Substitutions in an antibody Fv directed at hydroxymyristoyl-ACP dehydratase

Target, bacterial hydroxymyristoyl-ACP dehydratase: MGNQWSLLKEIKATNGSHIEALGDVPADSPWFSGHFPGEPILPGVALVAAVKQAILEEALKKGMQLQLHSLRRVRFMQPVRPGDKLSISINSEDVGDDVSFSFKIMKKENIVSSGHMTAKKING

Starting Fv, numbered sequentially along each chain: VH: QVQLQESGPGLVKPSQTLSLTCSFSGFSLSTPGMDVGWIRQPSGKGLEWLAHIESNGDTYYNPSLKSRLTISKDTSKNQVSLKITSVTAADTAVYFCARIVQESEGFDSWGQGTLVTVSS VL: DIQMTQSTSSLSASVGDRVTITCRASQSIIGELNWYQQKPGKAVKLLIYWANLLQSGVPSRFSGSGSGTDYTLTISSLQQEDFATYFCQQYWTDPYTFGQGTKLEIK

In silico complex, binder last:
Amino acid sequence: MGNQWSLLKEIKATNGSHIEALGDVPADSPWFSGHFPGEPILPGVALVAAVKQAILEEALKKGMQLQLHSLRRVRFMQPVRPGDKLSISINSEDVGDDVSFSFKIMKKENIVSSGHMTAKKING
Amino acid sequence: QVQLQESGPGLVKPSQTLSLTCSFSGFSLSTPGMDVGWIRQPSGKGLEWLAHIESNGDTYYNPSLKSRLTISKDTSKNQVSLKITSVTAADTAVYFCARIVQESEGFDSWGQGTLVTVSS
Amino acid sequence: DIQMTQSTSSLSASVGDRVTITCRASQSIIGELNWYQQKPGKAVKLLIYWANLLQSGVPSRFSGSGSGTDYTLTISSLQQEDFATYFCQQYWTDPYTFGQGTKLEIK
Repeated sequence: MGNQWSLLKEIKATNGSHIEALGDVPADSPWFSGHFPGEPILPGVALVAAVKQAILEEALKKGMQLQLHSLRRVRFMQPVRPGDKLSISINSEDVGDDVSFSFKIMKKENIVSSGHMTAKKING
Repeated sequence: QVQLQESGPGLVKPSQTLSLTCSFSGFSLSTPGMDVGWIRQPSGKGLEWLAHIESNGDTYYNPSLKSRLTISKDTSKNQVSLKITSVTAADTAVYFCARIVQESEGFDSWGQGTLVTVSS
Repeated sequence: DIQMTQSTSSLSASVGDRVTITCRASQSIIGELNWYQQKPGKAVKLLIYWANLLQSGVPSRFSGSGSGTDYTLTISSLQQEDFATYFCQQYWTDPYTFGQGTKLEIK
């Protein structure tokens, strides 16, 4: 049983400092409930949740737990609609007990969202 | 289609205020995600970011110059202005205005630049 | 402030050469780096953003790479129109800062 709120389809980690992931936007996603009648548009928080999910899942595969701490310069440039396919690219870097992330989400060749996240390592 | 053009006084005396205007077309500063900034280049030297203003009116300044800089916009005229107070010879440079587009997070369209000389 | 260093101020090359221009940040900028091209009498052009993404309308012979503190711009087969000055720029933290530039000249 998958999380019905999850947009994440597959994680294709390329190396320790970079994550590539694929996302699907199913028409029956609960993210569309009430948003908006006759014109379904994915809320921006759903895009951020997909990035968070990819980060936390990759960290767990490496035996690491992260506590996401902050977001900054998060932007939404284009609407995302049912049936869209998403490409999620994330750069990461460890700095002591902190990890910084820079992300971009694309629909085909167009950037639909970008931003930064920071996390703290909790129990390696 | 996107064009920016700087205008300024050419020559300014020391201790005076330098006023620069960026006039642009092909976009509106009222559009979210479209910002305009100022960069200068002294002769034979590198580029120095000065300030930018976002479509929402938020302003950002280079901390080393912040006390002397004021950036403002006139959305109805498609203009952004920069003032630099108490100029010295160190302020002699080519001044560029440029658009920042949040998609690339870079200065994706630049004006041609205008030379300002500070001399008595 | 993050200092951006382009250790080579001038580089000579011939049409058809593969050229690499380097840029080093004084601390990690996590790939938040742009590359620009400047020619006398012409507007500055954005070439590469986010370290390795190609700006619309820029020829595919340009590419960017790097992470952390070390970044490169590569021109895979130099063309006559590519002789210019190239600047890197970080936008990880304020103030935005530029490298001093690398001038690419005809050999």

All structures and binding effects described here were computed rather than measured, and may be mistaken.

1. Heavy-chain E54Q/light-chain S28R greatly reduced predicted binding, and the starting Fv remained the working design. Light-chain Ser28, in CDR-L1, had rested against target Glu93 and hydrogen-bonded to it, whereas heavy-chain Glu54, in CDR-H2, had no consistent contact. Arginine might seem a natural partner for glutamate, but the mutant could not be placed reliably on the target. The long side chain may have fitted poorly, although the two substitutions were not separated.

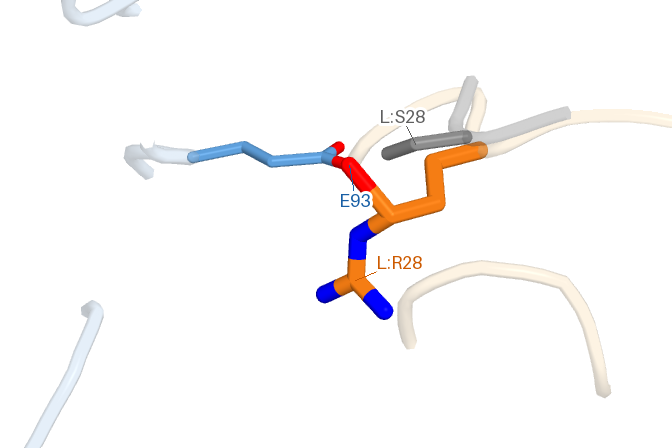
Light-chain S28R beside target Glu93, with the old side chain in gray, the new one in orange and the target residue in blue. Throughout, dashed lines are the polar contacts of just the one model drawn; a bond that most other predictions lack is treated as absent in the text.

2. The light-chain I30N mutant was expected to be a weaker binder than the working design. Ile30, in CDR-L1, had lain across two strands of the target, touching Asn91, Ser92 and Glu93 on one and Ser100, Phe101 and Ser102 on the other. No dependable binding orientation emerged with asparagine. Its amide is costly to remove from water and was probably a poor replacement for closely packed hydrocarbon.

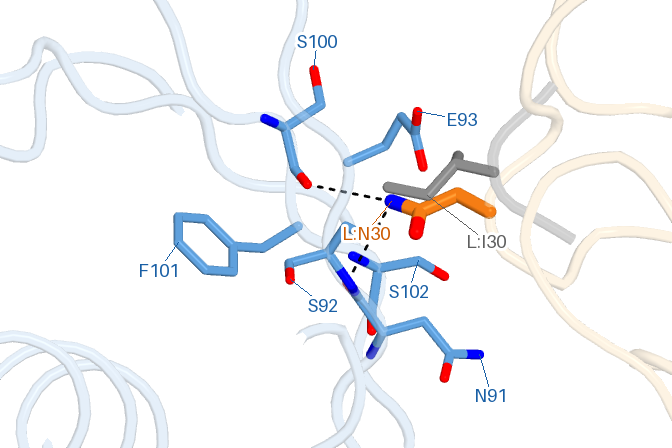
Light-chain I30N with target Asn91 to Glu93 and Ser100 to Ser102.

3. Light-chain I30L improved predicted binding, and this mutant became the working design. Leu30 covered the same two strands, and its backbone now formed a hydrogen bond to target Asn91. Leucine matches isoleucine in size and nonpolar character but branches one carbon farther from the backbone, which may have let the loop settle into position for that bond.

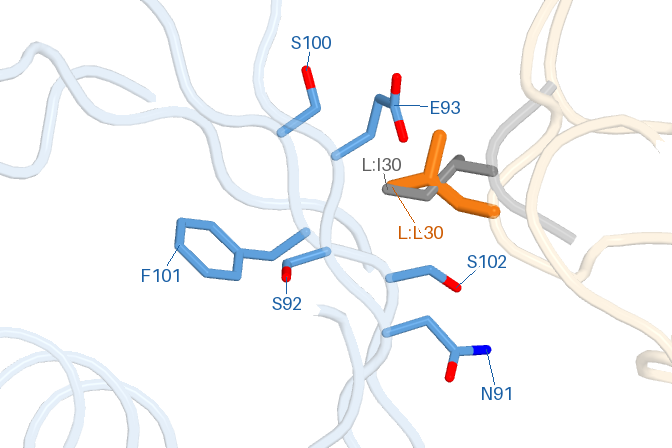
Light-chain I30L with target Asn91 to Glu93 and Ser100 to Ser102.

4. With light-chain W50D, the mutant was far inferior by the score. Trp50, in CDR-L2, had spread over target Ser89, Asn91, Ser102, Phe103 and Lys104 and hydrogen-bonded to Ser102. Aspartate could in principle pair with the lysine, but the modelled complex was uncertain. A small carboxylate probably could not make up for the broad surface of the indole ring.

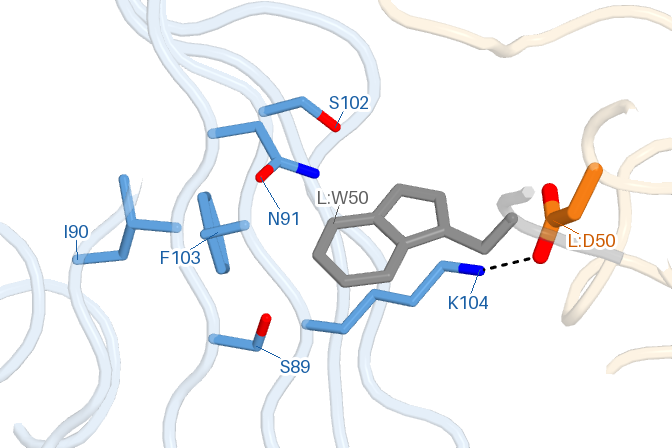
Light-chain W50D with target Ser89 to Asn91 and Ser102 to Lys104.

5. Heavy-chain E54D/light-chain S28L was expected to give a much weaker binder and was set aside. In the working design, heavy-chain Glu54 only grazed target Arg75, and light-chain Ser28 lay against target Glu93. The mutant had no reliable placement. Both larger replacements for Ser28 had now fared badly, suggesting limited room, but each came with a substitution of heavy-chain Glu54 that could equally have been responsible.

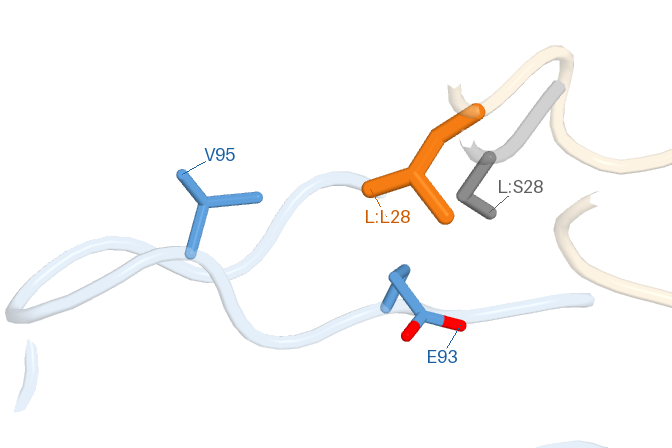
Light-chain S28L with target Glu93 and Val95.

6. The heavy-chain I100H/light-chain Y96Q mutant was superior by the score, and both substitutions entered the working design. Heavy-chain position 100, in CDR-H3, made no persistent contact with the target as either isoleucine or histidine. Light-chain Tyr96, in CDR-L3, had brushed target Arg73, and glutamine gave up even that. The contacts therefore did not explain the gain, and neither substitution could be credited alone.

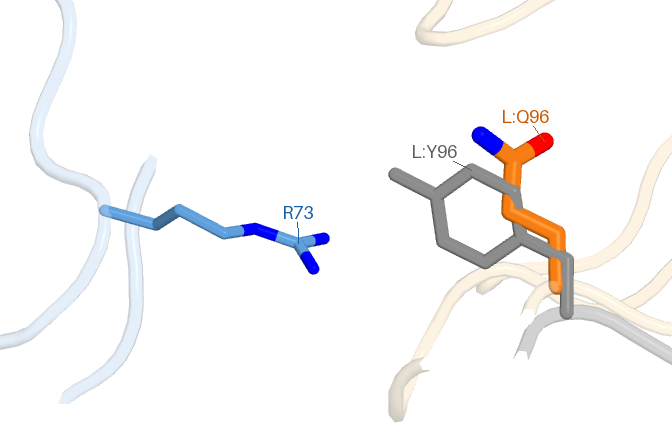
Light-chain Y96Q with target Arg73.

7. Predicted binding was reduced by light-chain L30I/G31R. Gly31 had scarcely reached target Asn91, whereas Arg31 lay against it and hydrogen-bonded to both Asn91 and Ser17 of the target. Ile30 kept the packing of Leu30 but lost its backbone bond to Asn91. Elsewhere, backbone hydrogen bonds formed from heavy-chain Glu103 to target Lys104 and from light-chain Trp92 to target Arg72, while one from light-chain Tyr91 to target Arg73 disappeared. Given mutant 3, the return to isoleucine probably contributed to the decline, but the effect of arginine itself remained unknown.

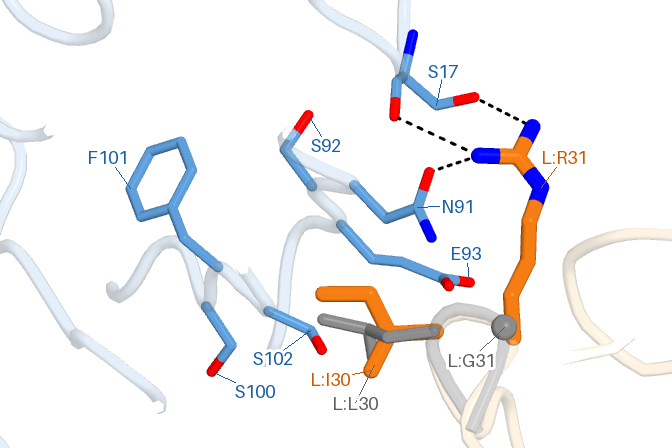
Light-chain L30I/G31R with target Ser17, Asn91 to Glu93 and Ser100 to Ser102.

8. Light-chain L30F/L53T was far inferior to the working design by the score. Leu30 had occupied its site on the two strands, and Leu53, in CDR-L2, had leaned on target Lys104. No trustworthy complex was obtained. A phenyl ring may have crowded the first site, or the shorter, more polar threonine may have sacrificed packing at the second.

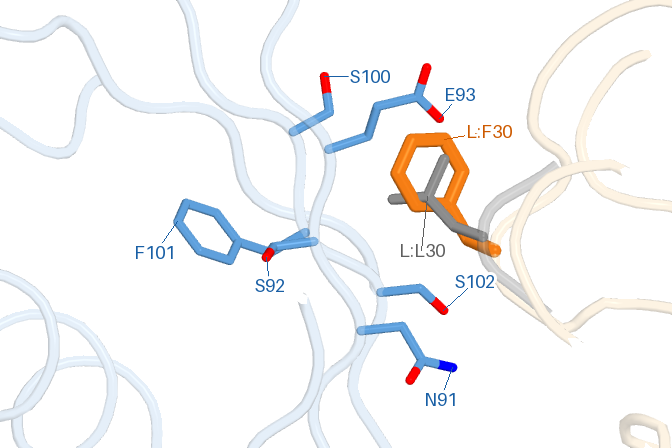
Light-chain L30F with target Asn91 to Glu93 and Ser100 to Ser102.

9. Light-chain L30Y sharply reduced predicted binding. Leu30 had both packed on the strands and bonded through its backbone to target Asn91, but with tyrosine the orientation of the Fv became uncertain. This single substitution suggested that the site accommodated a bulky, rigid ring poorly, which also cast suspicion on the phenylalanine of mutant 8.

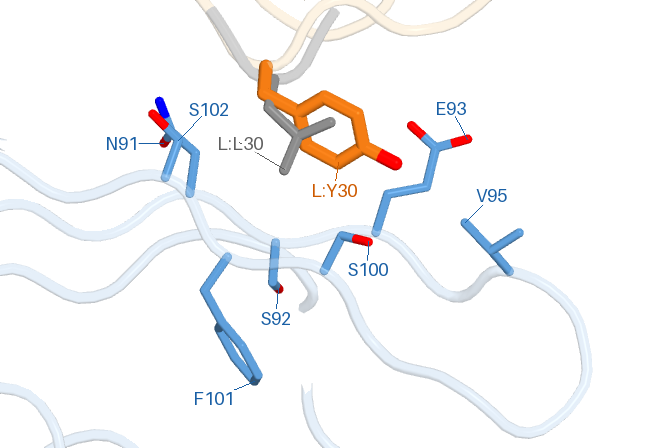
Light-chain L30Y with target Asn91 to Glu93, Val95 and Ser100 to Ser102.

10. The light-chain W92P mutant was expected to be a weaker binder. Trp92, in CDR-L3, had rested on target Ser100 and His116, whereas proline made only glancing contact with target Arg72, Arg73 and His116. Light-chain Leu30 also lost its contact with target Phe101. The smaller side chain was a likely cause, perhaps compounded by the constraint that proline places on a backbone.

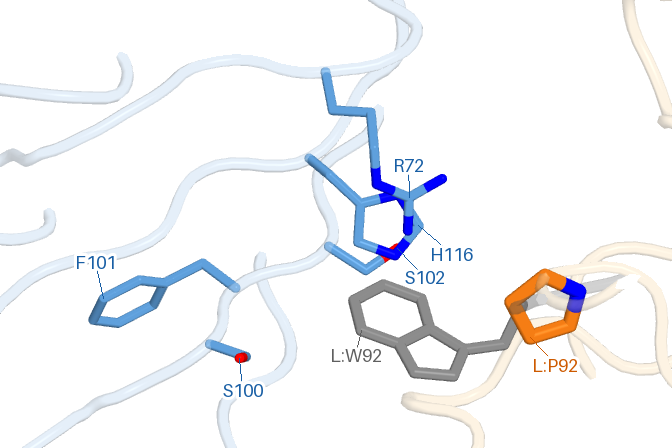
Light-chain W92P with target Arg72, Ser100 to Ser102 and His116.

11. Light-chain W92K left predicted binding essentially unchanged, so the working design kept tryptophan. Lysine exchanged the packing on target Ser100 and His116 for a salt bridge to target Glu93 and a backbone hydrogen bond to target Arg72. Light-chain Tyr91 gained packing against target Arg73, while light-chain Glu32 lost its packing against His116. The new interactions apparently offset the missing ring, as those of proline had not.

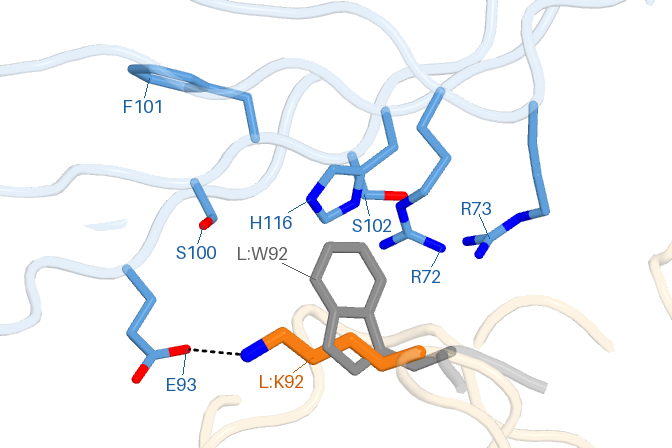
Light-chain W92K with target Arg72, Arg73, Glu93, Ser100 to Ser102 and His116.

12. For light-chain G31Q/L53F, predicted binding was greatly reduced. Gly31 had made marginal contact with target Asn91 and Leu53 had lain against target Lys104, but the mutant's contacts could not be assigned with confidence. Added bulk at either position may have disturbed the fit. Neither position had been varied alone, so the cause stayed unresolved.

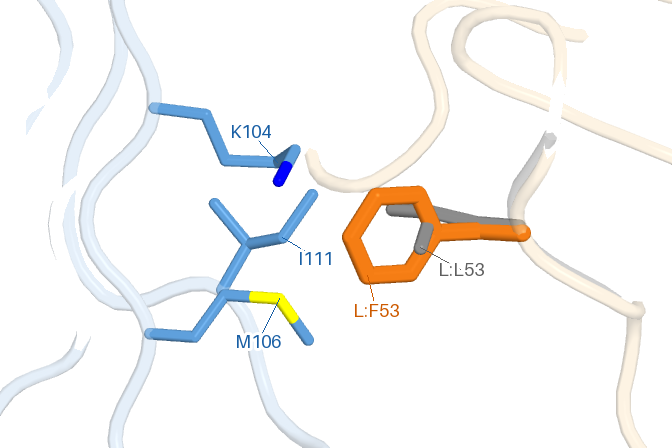
Light-chain L53F, superimposed on the working design's pose, with target Lys104, Met106 and Ile111.

13. Light-chain L30E was expected to yield a much weaker binder. No convincing arrangement replaced the close fit of Leu30 across the two strands. Glutamate would probably have had to bury a negative charge near target Glu93, adding repulsion to the cost of shedding water. As with asparagine, a polar side chain appeared ill suited to this site.

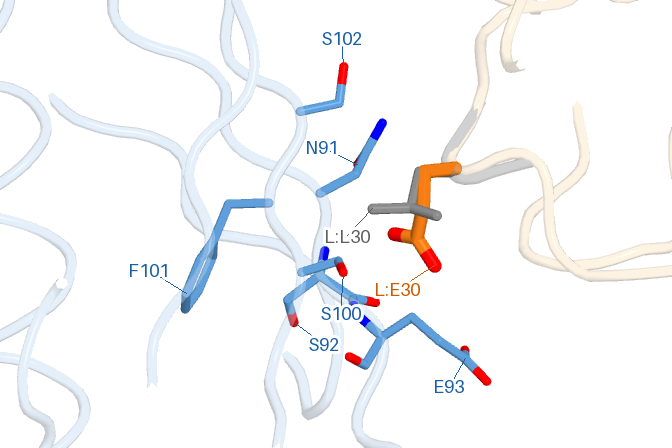
Light-chain L30E, superimposed on the working design's pose, with target Asn91 to Glu93 and Ser100 to Ser102.

14. Light-chain Y91F greatly improved predicted binding and was carried into the working design. Phe91, in CDR-L3, kept the backbone hydrogen bond to target Arg73 and now packed against that residue too. Heavy-chain Glu105 gained packing and a salt bridge with the same arginine. Light-chain Trp50 gained contact with target Ile111 while losing Ser89 and Phe103, and light-chain Ser28 lost a hydrogen bond to target Glu93. Removing the hydroxyl may have let the arginine sit more closely against both the ring and the carboxylate.

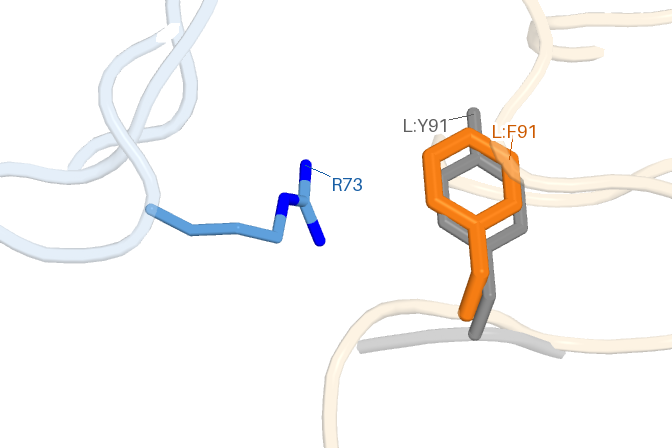
Light-chain Y91F with target Arg73.

The best design overall was mutant 14, which combined heavy-chain I100H with light-chain I30L/Y91F/Y96Q. It was expected to be a much stronger binder than the starting Fv, and its interface was modelled with confidence.

Final sequence: VH: QVQLQESGPGLVKPSQTLSLTCSFSGFSLSTPGMDVGWIRQPSGKGLEWLAHIESNGDTYYNPSLKSRLTISKDTSKNQVSLKITSVTAADTAVYFCARHVQESEGFDSWGQGTLVTVSS VL: DIQMTQSTSSLSASVGDRVTITCRASQSILGELNWYQQKPGKAVKLLIYWANLLQSGVPSRFSGSGSGTDYTLTISSLQQEDFATYFCQQFWTDPQTFGQGTKLEIK

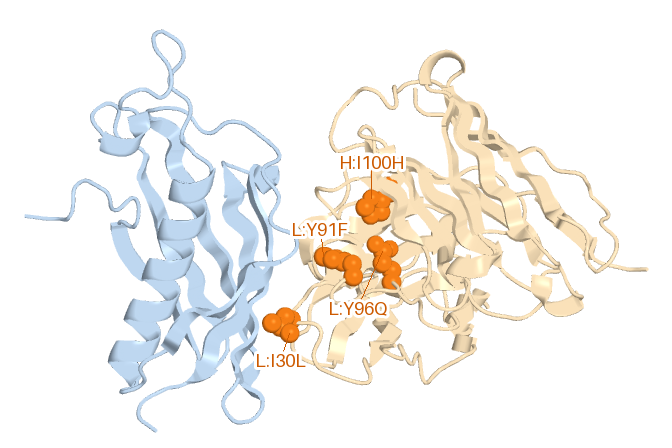
The whole final complex, with the target in pale blue, the Fv in pale orange and the side chains that differ from the start as orange spheres.

The predictions favored a binder that met the target's loop arginines with acidic side chains and covered its strands with nonpolar ones. Target Arg73 paired with light-chain Glu32 and heavy-chain Glu105, and target Arg75 with heavy-chain Glu54 and Glu105, although none of these glutamates was varied alone. Beside Arg73, phenylalanine was strongly preferred to tyrosine at light-chain position 91. Heavy-chain His100 and light-chain Gln96 were favored as a pair despite lacking steady target contacts.

On the strands, the predictions favored leucine at light-chain position 30, tryptophan at 50, and either tryptophan or a salt-bridging lysine at 92. They argued against polar, acidic or aromatic side chains at 30, aspartate at 50 and proline at 92. Evidence from paired substitutions also suggested, less firmly, keeping light-chain Ser28 and Gly31 small and retaining light-chain Leu53 and heavy-chain Glu54.